Engineer: The target is a transglycosylase SLT domain-containing protein from Gammaproteobacteria.

Target sequence: PNYNVALGSTYLGFLLDRYGKYPPLAAAGYNAGEGCADRWVQALGDPRGQVDPLLWIEAIPIQETREYIKKV

Starting minibinder: ESFYAAIGRNFLRALSRLAREPGVSEEKIRSFERQLESVRRNKASIFDEDLDEDEARDRFDSLDRMEEELEELIERFRRRR

Predicted starting complex, target first:
Amino acid sequence: PNYNVALGSTYLGFLLDRYGKYPPLAAAGYNAGEGCADRWVQALGDPRGQVDPLLWIEAIPIQETREYIKKV
Amino acid sequence: ESFYAAIGRNFLRALSRLAREPGVSEEKIRSFERQLESVRRNKASIFDEDLDEDEARDRFDSLDRMEEELEELIERFRRRR
């Protein structure tokens, strides 16, 4: 398994800082990588006020990532 | 299936589920209007993206369908209000 507990906490902190402490984007970045999260923002718009966050989440093409974000 | 086609399909599926929910708030209508505005901006800026012809077609088609369905949804909710 991926032992991301220590690395994950640091990385999650970085992602929260990157995305203005907005959990859905930080969670997407944590699960799929910030490259993917950034690409989804480019493709769909920014869920932080530009587009509906629920529609943004449901449009993500990776089922694992959608489910992960919803748990957070 | 391309990245943009998959995004479009998932978005439309989610929008369809929202359309069946009872009740609608002014907040939700405004959220859909902002979404529609974003879709229109994305359509207008497709040529600024570094996409090949097939990807650009898929993205445009997906955005076009999203725009159409959002317009219908907003109109429908406004009538029910």

Analyst: All structures and binding outcomes here are computed predictions, not measurements.

Engineer: What does A6→R do in the binder's first helix?

Analyst: Predicted affinity is about the same. Alanine only grazes target P61, while arginine rests against it. The fuller contact brings no clear benefit, so the starting design remains our baseline, the best so far.

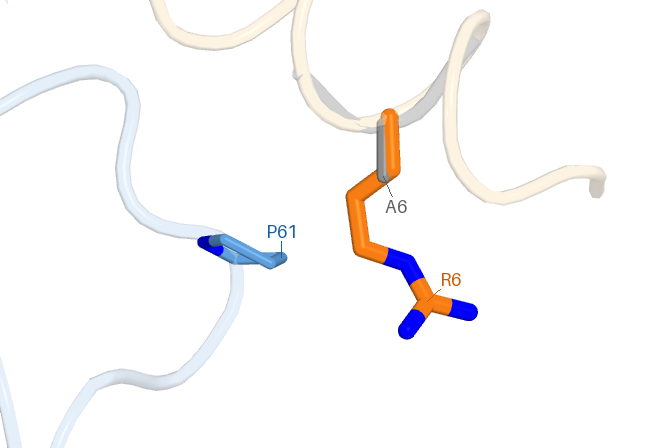
A6→R beside target P61, with the old side chain gray, the new one orange and the target blue. Dashes in these pictures mark polar contacts in a single prediction; the text follows the consensus of the predictions, so the two can differ.

Engineer: And F11→I, on the same helix?

Analyst: It ranks far worse. Phenylalanine lies against target L55 and A59, and with isoleucine the binder cannot be placed reliably. Both are hydrophobic, so this patch probably needs the ring's reach and shape.

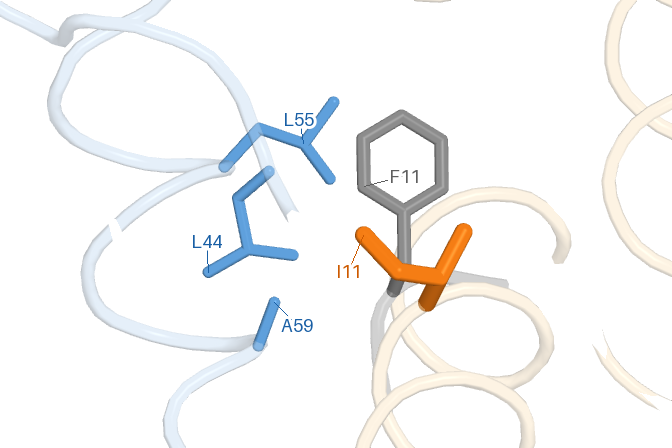
F11→I with target L44, L55 and A59.

Engineer: What about S38→W in helix 2?

Analyst: The modelled interaction gets stronger. Serine hydrogen-bonds to target Q50, whereas tryptophan spreads across target A43, L44, G45 and Q50, where a helix gives way to a loop. Covering that surface seems to outweigh the lost bond. This design becomes the baseline.

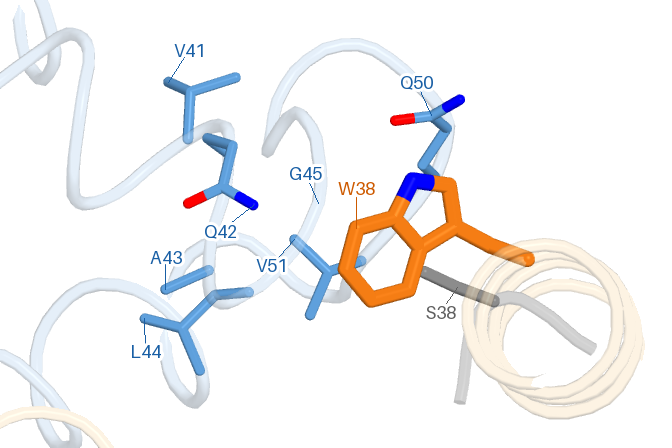
S38→W with target V41 through G45, Q50 and V51.

Engineer: How does N10→D/L15→A in helix 1 fare?

Analyst: Predicted affinity falls sharply. Binder N10 hydrogen-bonds to the backbone of target A59 and I60; aspartate, lacking the amide donor, only leans on A59. Alanine at 15 gives up most of leucine's contact with target L55.

Elsewhere, binder I7 gains contact with target A43 and binder Q35 bonds to target L44's backbone, but binder R13 nears the likewise positive target R66. Either replacement, or both, could cause the drop.

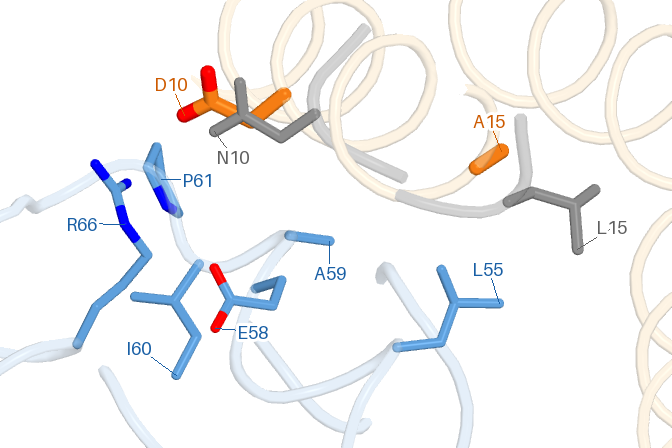
N10→D/L15→A with target L55, E58 through P61, and R66.

Engineer: What happens with R34→L in helix 2?

Analyst: It ranks about level, and the baseline stands. Arginine's hydrogen bond to the backbone of target G49 disappears, and leucine merely skims target G49 and Q50. That bond apparently contributes little.

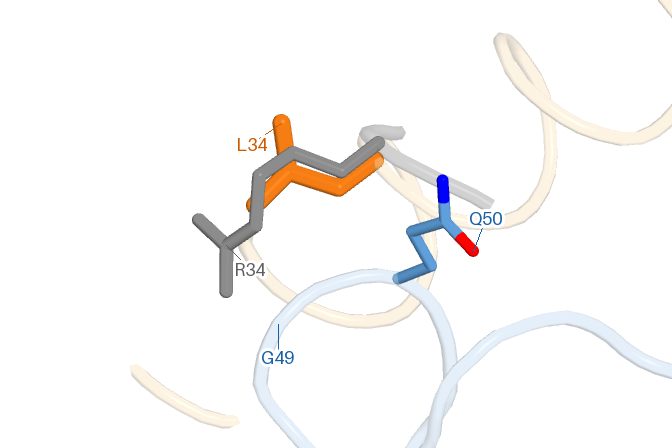
R34→L with target G49 and Q50.

Engineer: And F3→W, early in helix 1?

Analyst: It comes out far behind in the prediction. Tryptophan keeps phenylalanine's contacts with target R39, W40 and A43 and adds P61, but binder N10 loses its bond to target A59's backbone. The larger ring may nudge the helix out of position.

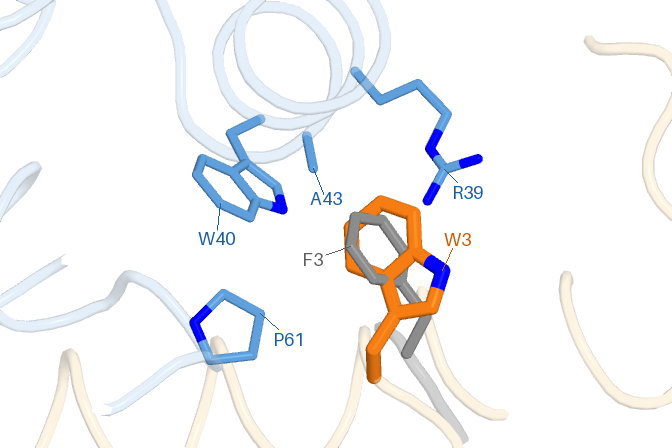
F3→W with target R39, W40, A43 and P61.

Engineer: What does S31→A do in helix 2?

Analyst: Predicted affinity is lower. Serine lightly contacts target Q50, V51 and D52, while alanine settles against D52. A hydroxyl may suit that charged neighbour better than a methyl, though the contacts alone don't explain the loss.

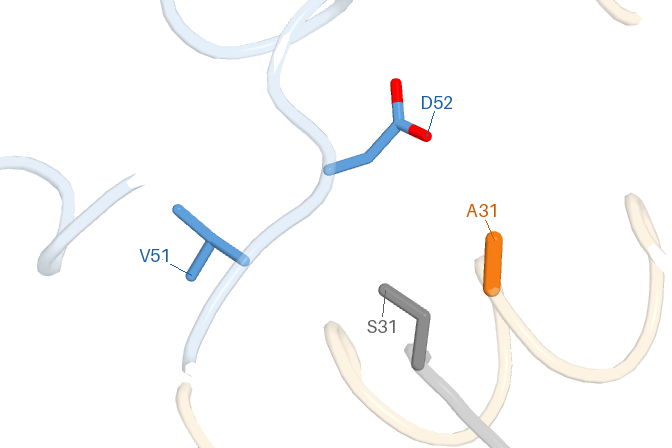
S31→A with target V51 and D52.

Engineer: How about E49→L, in a binder loop?

Analyst: The modelled interaction gets much weaker. Glutamate hydrogen-bonds to target Q42, and leucine finds no lasting partner. Binder F3 also loses contact with target A43, while binder R59 trades its bond to that residue's backbone for contact with target Q42. The loop's polar link may steady this whole region.

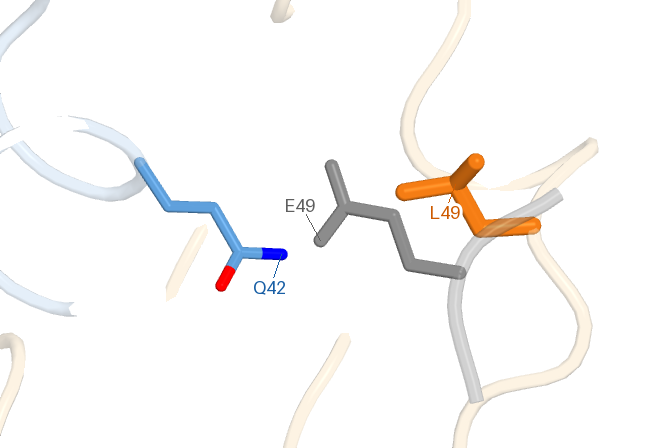
E49→L with target Q42.

Engineer: And Q35→H in helix 2?

Analyst: Predicted affinity rises sharply, giving a new baseline. Glutamine rests on target V51; histidine fits against V51, D52 and L55 and hydrogen-bonds to D52's backbone. A compact polar ring seems well matched to this mixed surface.

Binder R17 also gains a salt bridge to target E58, and binder S31 closes on target D52 with a hydrogen bond. Binder Y4 and R34 lose their links to target A43 and G49, respectively.

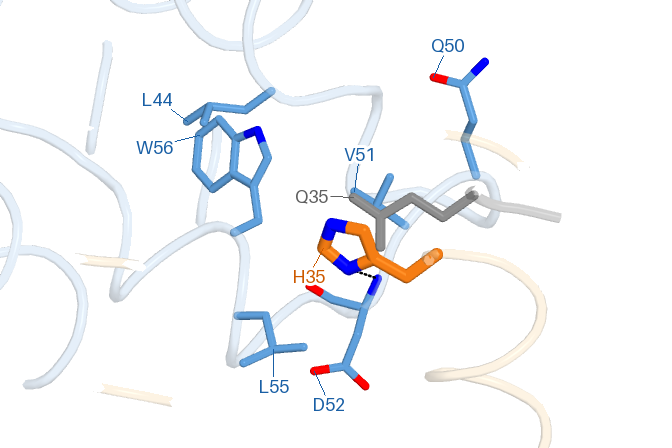
Q35→H with target L44, Q50, V51, D52, L55 and W56.

Engineer: What comes of K28→R on that helix?

Analyst: Predicted affinity hardly moves, so lysine stays. Both side chains form a salt bridge with target D52, which may be what matters. Arginine adds contact with target L54, while binder H35 sits less snugly against target D52.

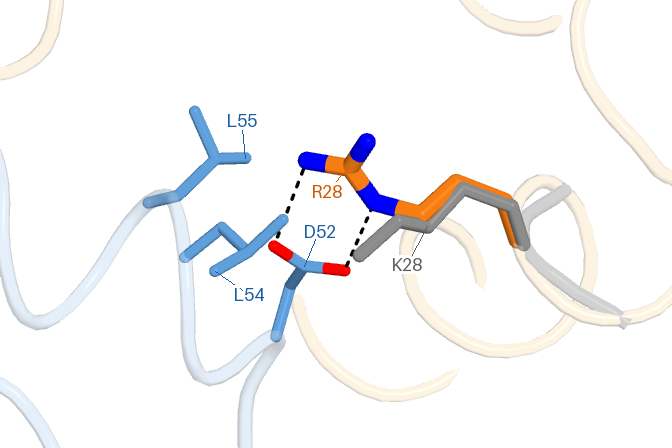
K28→R with target D52, L54 and L55.

Engineer: Back in helix 1, what about F3→Y?

Analyst: It ranks about the same, and phenylalanine stays. Tyrosine keeps target R39, W40 and P61 but loses A43. Together with the tryptophan result, this suggests that a single aromatic ring fits here.

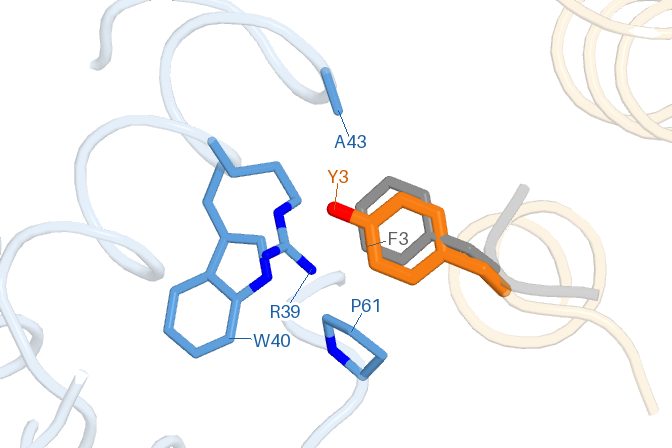
F3→Y with target R39, W40, A43 and P61.

Engineer: How does R34→S/W38→R in helix 2 do?

Analyst: It ranks far worse, with no dependable placement on the target. In the baseline, binder R34 only brushes target G49 and Q50, while binder W38 covers target A43, L44, G45, Q50 and V51. Losing tryptophan is the likelier cause, but this pair cannot establish that.

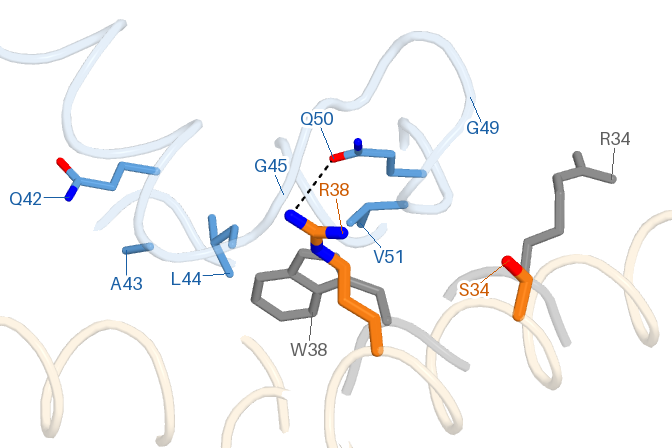
R34→S/W38→R with target Q42 through G45 and G49 through V51.

Engineer: And W38→R alone?

Analyst: Predicted affinity is much lower, so this replacement is enough to do harm. Arginine keeps target G45 and Q50 and hydrogen-bonds to Q50, but abandons the nonpolar A43, L44 and V51. Binder H35 also loosens against target D52. As with serine, a polar bond seems a poor substitute for broad hydrophobic coverage.

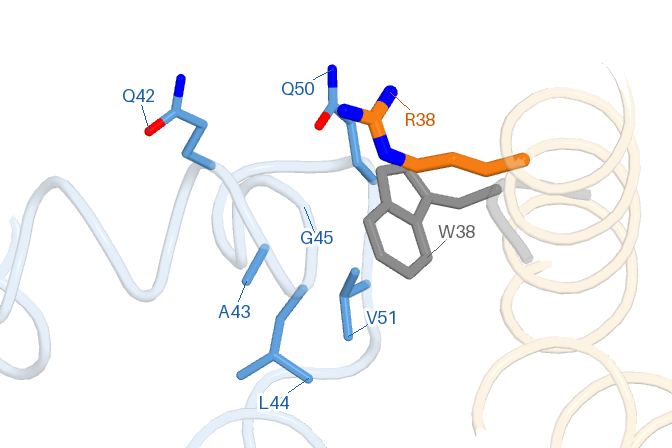
W38→R with target Q42 through G45, Q50 and V51.

Engineer: What about H35→R/W38→R?

Analyst: That design comes out far behind in the prediction, and its position on the target is uncertain. It removes both the histidine facing target V51, D52 and L55 and the neighbouring tryptophan. Since W38→R is already damaging, the effect of arginine at 35 is unknown.

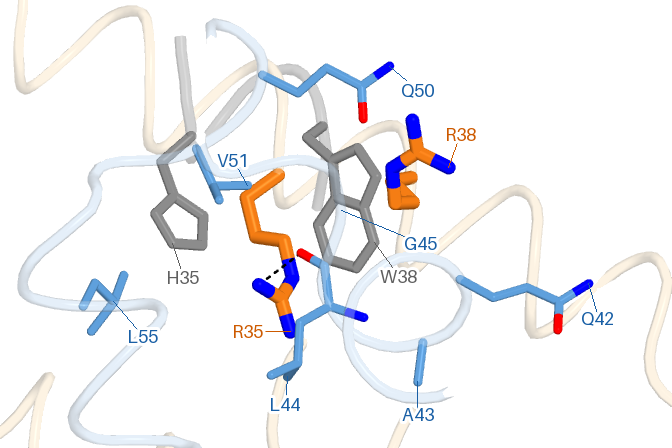
H35→R/W38→R with target Q42 through G45, Q50, V51 and L55.

Engineer: What does R59→F do in helix 3?

Analyst: The modelled interaction is essentially unchanged, and arginine stays. Its hydrogen bond to target A43's backbone gives way to a glancing contact from phenylalanine, so that bond appears dispensable.

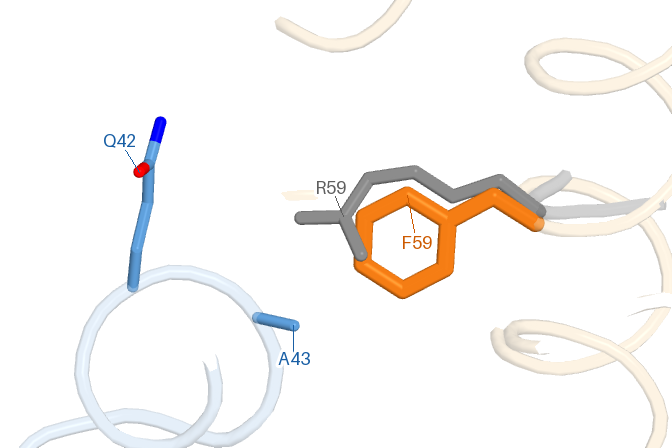
R59→F with target Q42 and A43.

Engineer: And G8→K/R13→N in helix 1?

Analyst: It comes out ahead in the prediction and becomes the baseline. Neither glycine nor lysine at 8 has a steady target partner. Asparagine at 13 has none either, but removes a positive charge near target R66. Binder L18 loses contact with target L55. Less repulsion could explain the gain, as could lysine's greater helix propensity, but the two aren't separated.

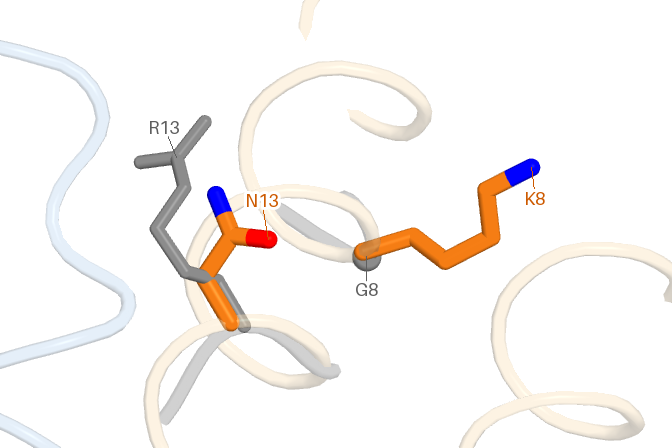
G8→K/R13→N, with no target residue close enough to draw.

Engineer: How does L70→R in helix 3 fare?

Analyst: Predicted affinity falls steeply, and no reliable complex emerges. Leucine has only marginal contact with target L55, which hardly explains the drop. It may instead support the binder's hydrophobic core, where a charge would be disruptive.

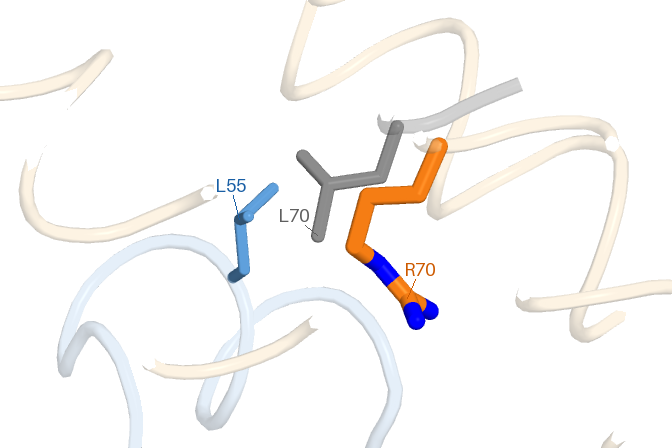
L70→R laid onto the earlier design's pose, with target L55.

Engineer: Which design is best overall?

Analyst: The one carrying G8→K/R13→N/Q35→H/S38→W. It ranks far better than the start, and its interface is predicted with confidence.

Its sequence: ESFYAAIKRNFLNALSRLAREPGVSEEKIRSFERHLEWVRRNKASIFDEDLDEDEARDRFDSLDRMEEELEELIERFRRRR

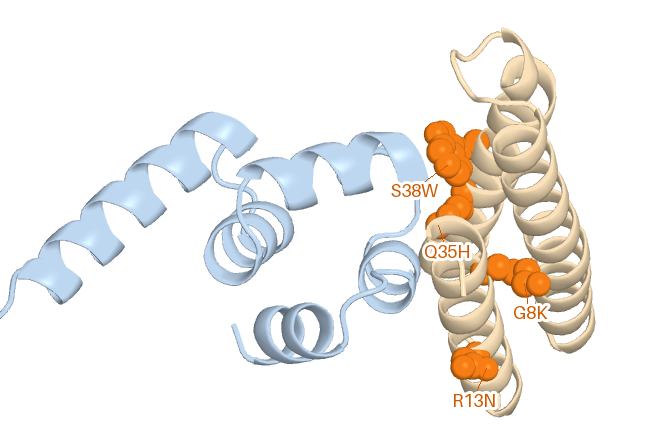
The whole final complex, target pale blue and binder pale orange, with side chains that differ from the start as orange spheres.

Engineer: What does this target want from a binder?

Analyst: The predictions favor hydrophobic coverage from two helices, supported by well-placed polar groups. On binder helix 1, they favor phenylalanine or tyrosine at 3 against target R39, W40 and P61, and phenylalanine at 11 against target L55 and A59. Binder N10 offers an amide to target I60's backbone and binder L15 meets target L55, though these two are only replaced together. Binder I7 against target L44 and P61, and binder A14 and R17 at target E58, are present but untested.

On helix 2, the predictions favor histidine at 35 against target V51, D52 and L55, and tryptophan at 38 across the patch around target L44. Target D52 is matched by a positive charge at binder 28 and a serine hydroxyl at 31. A lysine at binder 8 paired with a neutral residue at 13, here asparagine, is also favored.

They disfavor tryptophan at binder 3, isoleucine at 11, alanine at 31, arginine at 38 and the pair N10→D/L15→A. Beyond the main interface, they argue against making binder E49 hydrophobic or binder L70 charged.